Side-chain replacements in a minibinder designed against TfoX

The target was the competence protein TfoX from Bacteroidota, possibly a single domain of it.

Target sequence: MEELSKLPNIGKTLAEKLVLIGIENASQLRNTGTENVFIRLKTVDKDACINMLCAIEGAILGIRWHDLEKVRKEELKAFFRMTNIS

Starting binder sequence: QLTEKEKVELVIEAAEKLAKAAPKNTKGKVYVKALKAIIKLLQAAKKNGNEEAMKILKQMLIQAAKLLEKKLQSQ

Structure prediction before any mutation:
């Protein structure tokens, strides 16, 4: 939890949810990958939002989420729409 | 009557066929990535007997497949 909270974009609340789904450190986060982590997160938090998706990607890259490349942001938005229930 | 695991298997099979038919452009790659990620987690939930995750992931897979199917039909 503390290791995850040291990553950019990941506060205590998101770190707790990541631990809940079995992501306990930065290495596990990177190895699982943004898209797979987010789908897993959706199974315990149906309100997981586009901002959480971008936060995870930025944390893996070591940058703030609003600094993500525009093309990558558009990919993540399309991915979010595919995984959004309701 | 089909069991929940059997229903999941059918949805996975249908989604895999749609993924093979997806366009190979940028948007098609995103759709395929989403379907494959959902399928992987749904198979794990089925294997582990996680009924709540199976329900959520099955619904997600059906919705994602419908979106891709719609894109294919607009050609």
């Amino acid at each position: 939890m503390e290791e995850l909270s040291k990553l950019p974009n990941i506060g205590k609340t998101l770190a707790e949810k990541l631990v809940l789904i079995g992501i306990e450190n930065a290495s596990q986060l990177r190895n699982t990958g943004t898209e797979n982590v987010f789908i897993r997160l959706k199974t315990v938090d149906k309100d997981a939002c586009i901002n959480m998706l971008c936060a995870i990607e930025g944390a893996i890259l070591g940058i703030r989420w609003h600094d993500l490349e525009k093309v990558r942001k558009e990919e993540l938005k399309a991915f979010f729409r595919m995984t959004n229930i309701s | 009557q089909l069991t929940e695991k059997e229903k999941v298997e059918l949805v996975i099979e249908a989604a895999e066929k749609l993924a093979k038919a997806a366009p190979k452009n940028t948007k098609g790659k995103v759709y395929v990535k989403a379907l494959k990620a959902i399928i992987k987690l749904l198979q794990a939930a089925k294997k582990n007997g996680n009924e709540e995750a199976m329900k959520i992931l099955k619904q997600m897979l059906i919705q994602a497949a419908k979106l891709l199917e719609k894109k294919l039909q607009s050609q």

None of these binders was made or assayed, and all structures and effects on binding are predictions.

The first mutant carried Leu35Lys in the binder's second helix, where leucine lay against target Met82. It ranked far lower than the starting design, which remained the current lead. The model could not place the mutant reliably on the target. A charged amine is probably a poor substitute for a hydrophobic side chain beside methionine.

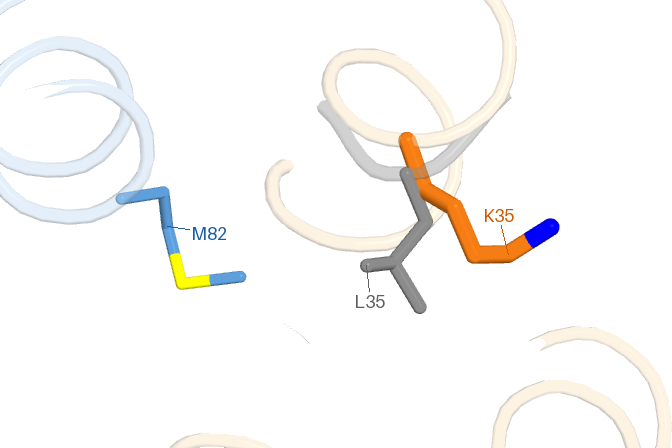
Leu35Lys near target Met82, laid onto the earlier design's pose, with the old side chain in gray, the new one in orange and target residues in blue. Only one of the repeated predictions is pictured each time, with dashes for its possible hydrogen bonds; only those that persist from model to model count as bonds in the text.

Ala34Leu enlarged the neighboring binder residue, whose methyl group touched target Phe79 and Met82. The result was a large predicted loss, with no dependable binding arrangement. Leucine suits such nonpolar partners chemically, so the likely problem was a lack of room.

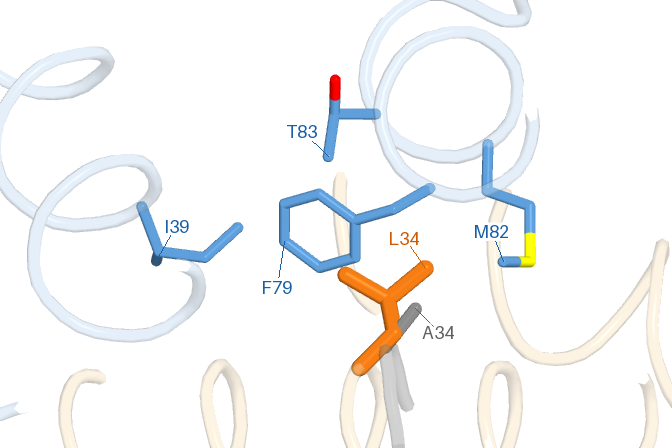
Ala34Leu with target Ile39, Phe79, Met82 and Thr83.

Further along the second helix, Ile38Val shortened a side chain that rested on target Ile39. This mutant ranked lower than the current lead. Valine still reached Ile39, but binder Met60 lost contact with target Thr83. Removing one carbon may have loosened the hydrophobic packing in this area.

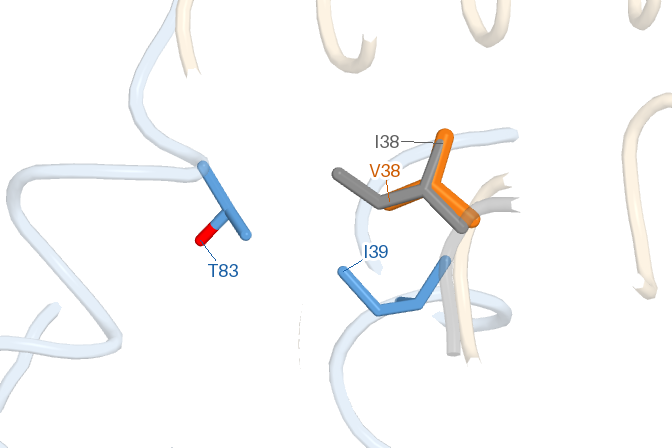
Ile38Val with target Ile39 and Thr83.

Leu35Met exchanged the binder leucine beside target Met82 for an unbranched, flexible residue. By the model, the mutant was less likely to bind, although the penalty was smaller than with lysine. The contact with Met82 persisted and so did not explain the decline. Leucine's shape may have mattered in addition to its nonpolar character.

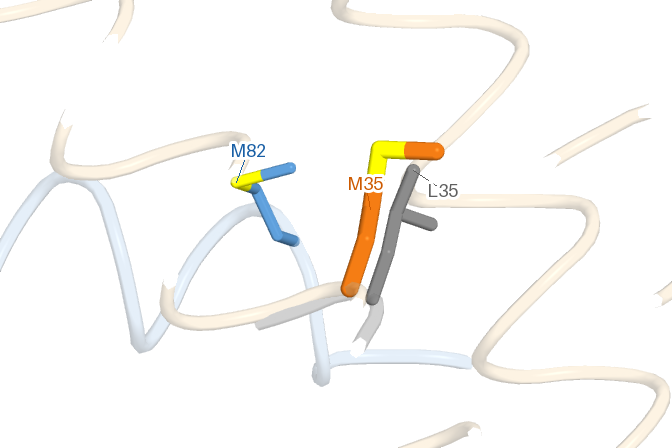
Leu35Met with target Met82.

In the binder's third helix, Ile56Tyr replaced a residue that touched only target Thr43. The mutant ranked higher and became the current lead. Tyrosine kept Thr43 and extended to target Lys42, Lys46 and Ile85, while binder Ile38 gained contact with target Thr83. An aromatic ring can lie against the hydrocarbon stems of lysines as well as against isoleucine, and this broader coverage probably contributed to the predicted gain.

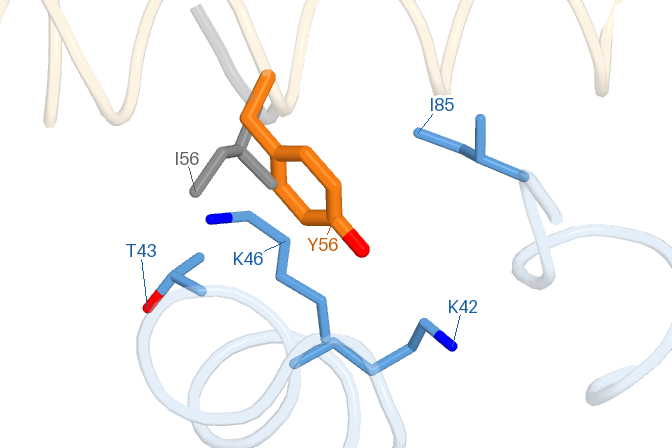
Ile56Tyr with target Lys42, Thr43, Lys46 and Ile85.

Tyr56Trp then put a larger ring in place of the tyrosine spanning target Lys42, Thr43, Lys46 and Ile85. A large predicted loss followed, and tyrosine was kept. Tryptophan reached the same residues, but binder Ile38 separated from target Thr83 and binder Leu57 from target Thr43. The bulkier ring may have maintained its own contacts at the expense of the surrounding fit.

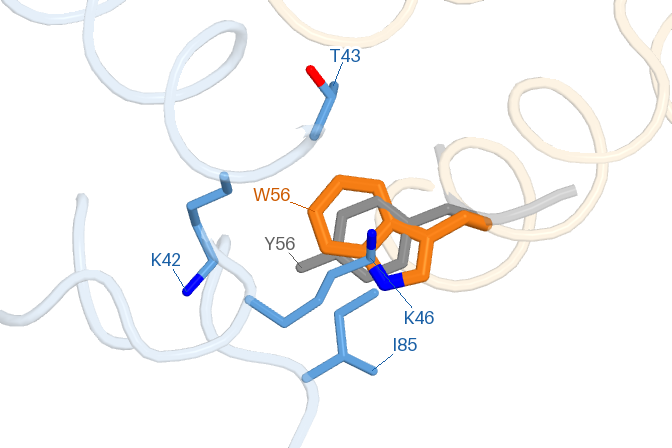
Tyr56Trp with target Lys42, Thr43, Lys46 and Ile85.

Lys33Tyr altered a second-helix lysine that lay against target Glu35 and formed a salt bridge with it, close to the like charge of target Arg72. The mutant ranked far lower than the current lead. Tyrosine still touched Glu35 but could not pair with its charge, and binder Ile38 lost target Ile39. Neither removal of the like charge nor a new hydrogen bond from binder Gln63 to the backbone of target Arg81 compensated, suggesting that the salt bridge mattered more.

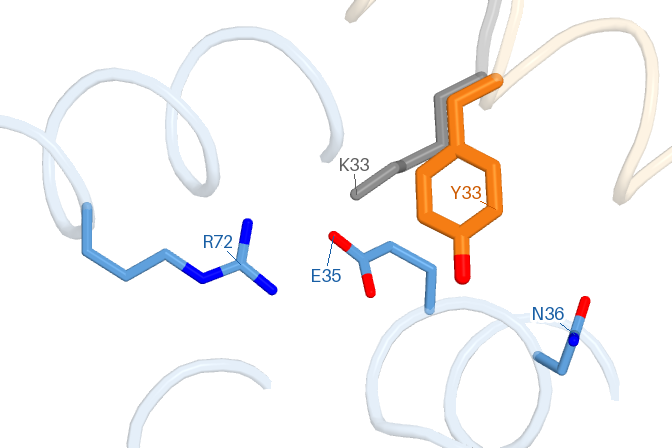
Lys33Tyr with target Glu35, Asn36 and Arg72.

Binder Ala37, also in the second helix, only grazed target Asn36, Ile39 and Phe79 before the replacement Ala37Tyr. This mutant was less likely to bind, by the model. The ring settled against target Glu35, Asn36 and Ile39, but binder Ile38 no longer met Ile39. The added bulk appeared to displace an existing hydrophobic contact.

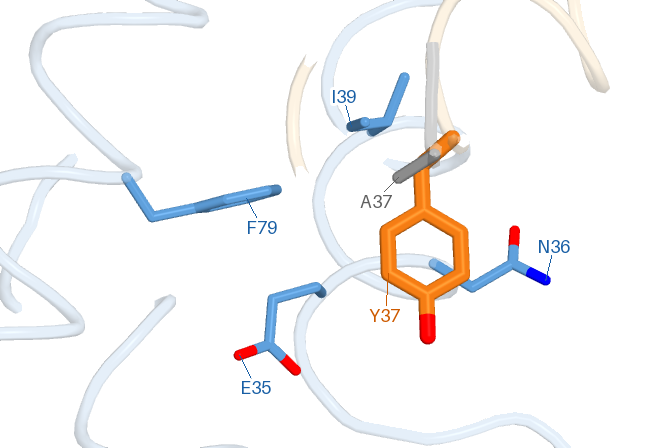
Ala37Tyr with target Glu35, Asn36, Ile39 and Phe79.

Ile38Arg introduced a long, charged side chain where the binder's isoleucine now touched target Ile39 and Thr83. The predicted loss was large, and the mutant's position on the target was uncertain. Arginine would probably have had to bury its charge among uncharged neighbors. Together with the valine result, this pointed to a site requiring a nonpolar residue of isoleucine's size.

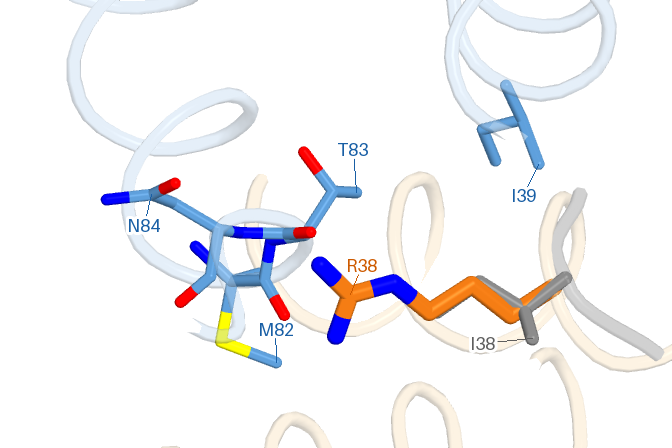
Ile38Arg, laid onto the earlier design's pose, with target Ile39, Met82, Thr83 and Asn84.

Met60Arg changed a third-helix residue that contacted target Lys42, Thr83 and Ile85 in the current lead. It ranked far lower, and no trustworthy arrangement of the complex emerged. Arginine is long and flexible like methionine, but it probably disrupted a nonpolar fit while bringing positive charge close to Lys42.

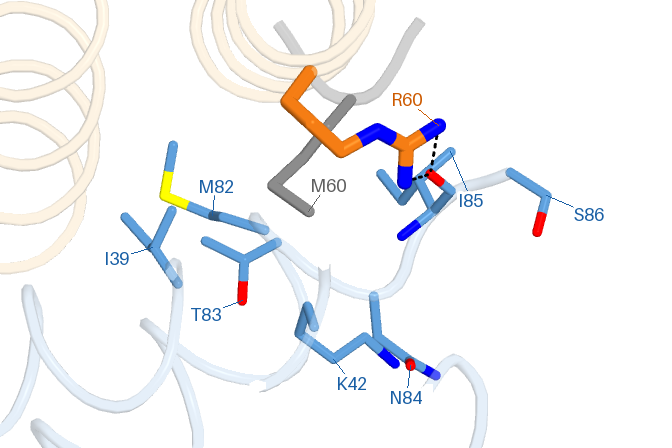
Met60Arg with nearby target residues including Ile39, Lys42, Thr83 and Ile85.

One turn further along that helix, Gln63His replaced a glutamine hydrogen-bonded to the backbone of target Asn84. The model judged this mutant more likely to bind, and it became the current lead, carrying both Tyr56 and His63. Histidine formed hydrogen bonds to the backbone of target Arg81 and Asn84 and lay against target Met82 and Ile85. Its ability to combine polar bonding with ring packing apparently outweighed the lost contacts of binder Ile38 with target Thr83 and binder Met60 with target Ile85.

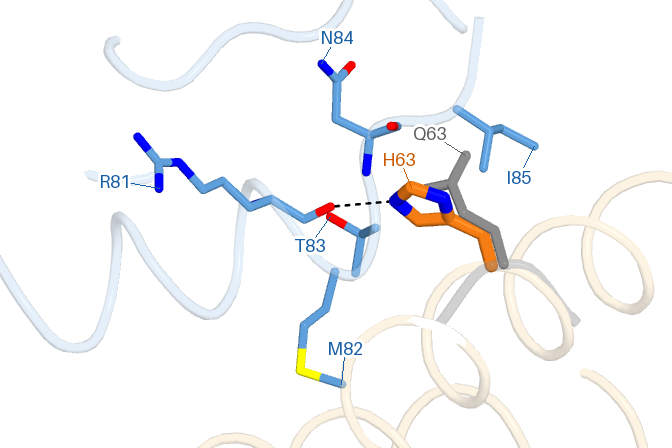
Gln63His with target Arg81, Met82, Thr83, Asn84 and Ile85.

Met60His placed the same ring at binder position 60, where methionine now touched target Ile39, Lys42 and Thr83. Here the outcome was a large predicted loss, and methionine stayed. The model again failed to settle on a binding arrangement. A rigid, polar ring probably could not follow the surface as a flexible, nonpolar chain did.

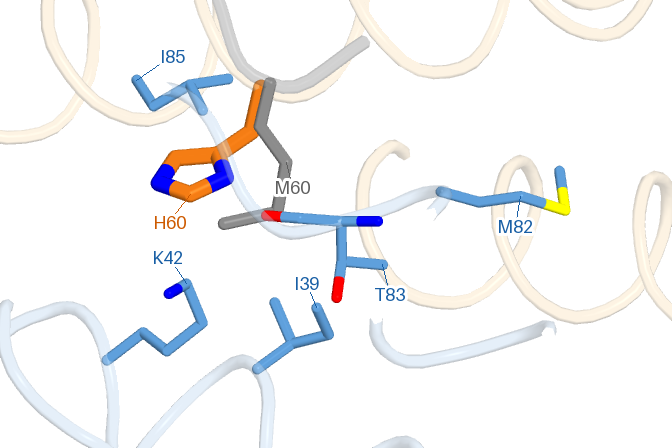
Met60His with target Ile39, Lys42, Met82, Thr83 and Ile85.

Tyr56His reduced the size of the binder ring covering target Lys42, Thr43, Lys46 and Ile85. The mutant was much less likely to bind, by the model. Histidine retained only Thr43, and a new contact between binder His63 and target Asn84 did not offset this. With both a smaller and a larger ring disfavored, tyrosine seemed to offer the reach needed without excess bulk.

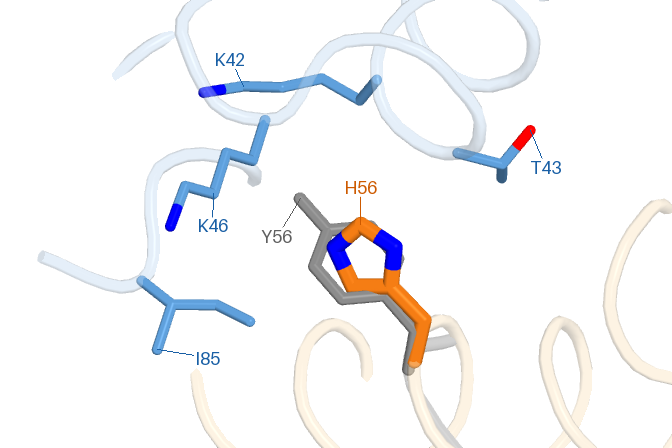
Tyr56His with target Lys42, Thr43, Lys46 and Ile85.

In the second helix, Leu41Thr substituted a smaller, hydroxyl-bearing residue for a leucine resting on target Ile39 and Arg40. It gave a predicted gain, and Thr41 joined Tyr56 and His63 in the current lead. Threonine touched the same target residues, so the contacts offered no clear explanation. A compact, partly polar side chain may simply have been better suited to a spot between a hydrophobic residue and a charged one.

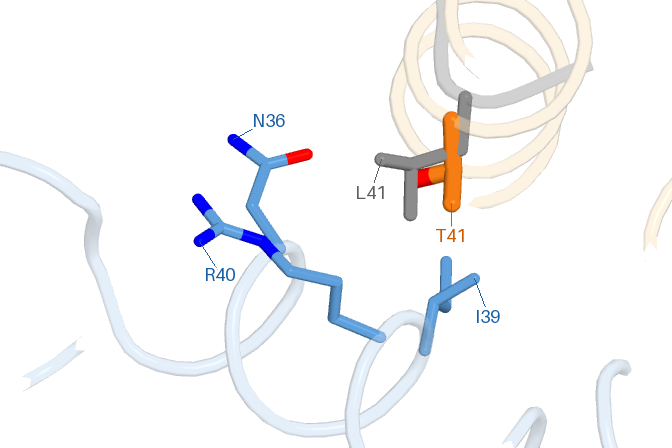
Leu41Thr with target Asn36, Ile39 and Arg40.

Ala34Tyr introduced an aromatic ring at the binder alanine facing target Phe79 and Met82. This mutant ranked far below the current lead. Tyrosine kept both partners, reached target Glu35 and formed a hydrogen bond to the backbone of target Glu75. However, binder Val30 lost target Glu75 and Ala78, and binder Lys33 no longer lay closely against Glu35. As with leucine, the side chain was probably too large, in this case levering its neighbors off the target.

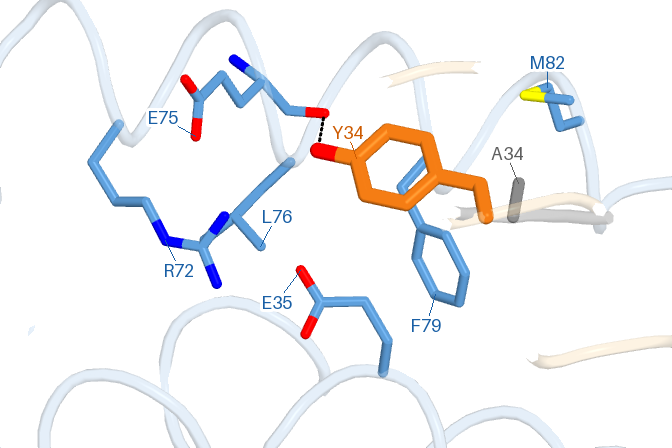
Ala34Tyr with target Glu35, Arg72, Glu75, Leu76, Phe79 and Met82.

Ala37Asp added a negative charge at a binder position that, in the current lead, touched target Glu35. The predicted loss was large. Aspartate contacted target Asn36 instead, binder Val30 lost target Glu75, binder His63 lost target Ile85, and binder Lys33 moved away from target Arg72. Repulsion from Glu35 may have shifted the binder. Given the tyrosine result as well, this position seemed best served by a small, neutral residue.

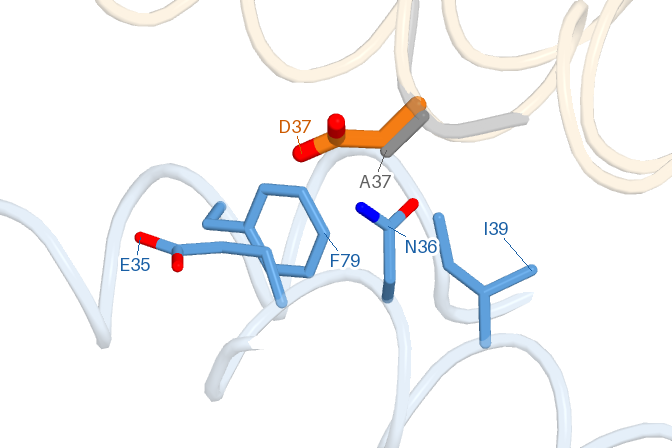
Ala37Asp with target Glu35, Asn36, Ile39 and Phe79.

Lys33Arg kept the positive charge of the binder residue that formed a salt bridge with target Glu35 near target Arg72. The ranking was essentially unchanged, and lysine was retained. Arginine still touched Glu35 and remained near Arg72, but its salt bridge was with target Glu75. In contrast to tyrosine, either basic residue could pair with a nearby glutamate, which probably explained their similar standing.

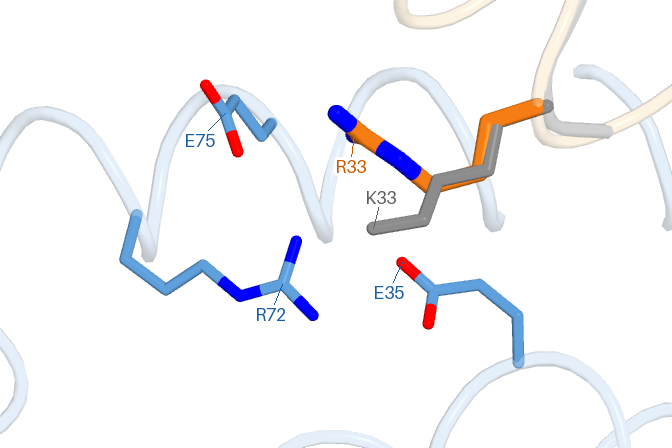
Lys33Arg with target Glu35, Arg72 and Glu75.

Val30Ile added a carbon to a second-helix residue lying against target Glu75, Ala78 and Phe79. There was no appreciable predicted gain or loss, so the current lead kept valine. Isoleucine touched the same residues, suggesting that the site had room for the extra carbon but offered it little further packing.

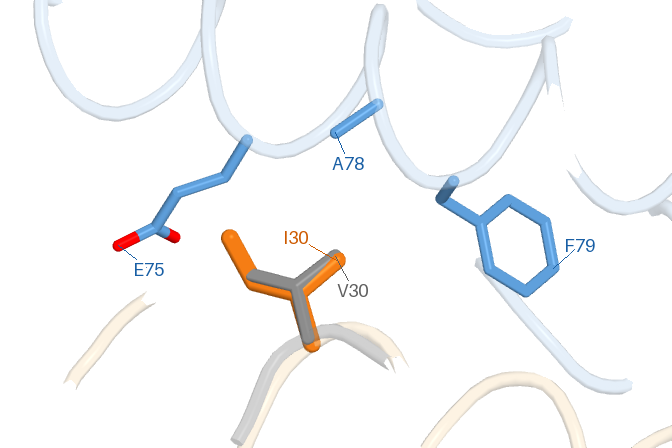
Val30Ile with target Glu75, Ala78 and Phe79.

Met60Asn put a short amide in place of the binder methionine contacting target Ile39, Lys42 and Thr83. The mutant ranked far lower and was not carried forward. Asparagine touched target Thr83 and Ile85 but missed Ile39 and Lys42, and binder Tyr56 lost target Thr43. Like the arginine and histidine results, this suggested that the site depended on methionine's combination of length, flexibility and hydrophobicity.

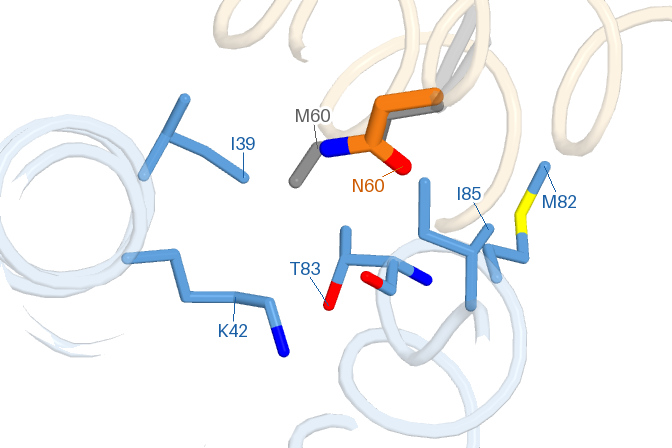
Met60Asn with target Ile39, Lys42, Met82, Thr83 and Ile85.

The best design overall combined Leu41Thr, Ile56Tyr and Gln63His. It ranked far higher than the starting design, and its interface was predicted with confidence.

Final binder sequence: QLTEKEKVELVIEAAEKLAKAAPKNTKGKVYVKALKAIIKTLQAAKKNGNEEAMKYLKQMLIHAAKLLEKKLQSQ

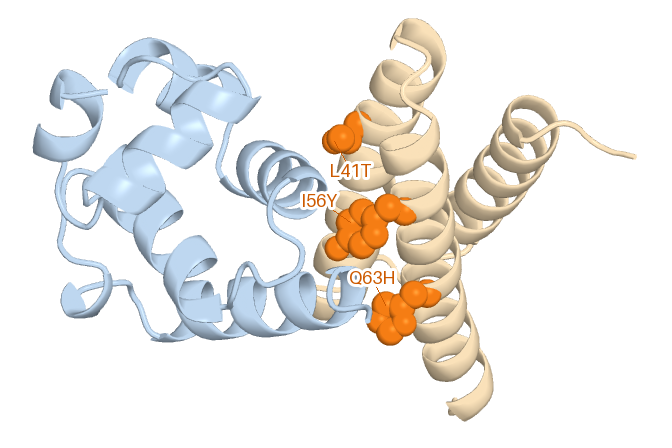
The whole final complex, with the target in pale blue, the binder in pale orange and side chains that differ from the start as orange spheres.

Taken together, the predictions favored a closely fitted, largely nonpolar core against target Ile39, Phe79, Met82 and Thr83, supplied by the binder's second and third helices. This called for a small alanine at binder position 34, isoleucine at 38 and a long, flexible methionine at 60. Leucine was preferred at 35, although it made no direct contact in the final model, and valine or isoleucine served equally at 30. Binder Tyr31, Ala64 and Leu67 also covered target Met82, and binder Leu57 met target Thr43, but these positions were not varied.

Around that core, the predictions favored tyrosine at binder position 56 to span target Lys42, Thr43, Lys46 and Ile85, and histidine at 63 to lie against target Met82 and Ile85 while hydrogen-bonding to the backbone of target Arg81. They also favored a compact threonine at 41, a small neutral residue at 37, and a positive charge at 33 able to pair with target Glu35 or Glu75. The changes to avoid were charged or polar side chains at 35, 38 and 60, a shorter one at 38, extra bulk at 34 or 37, an acid beside target Glu35, loss of the charge at 33, and a larger or smaller ring at 56.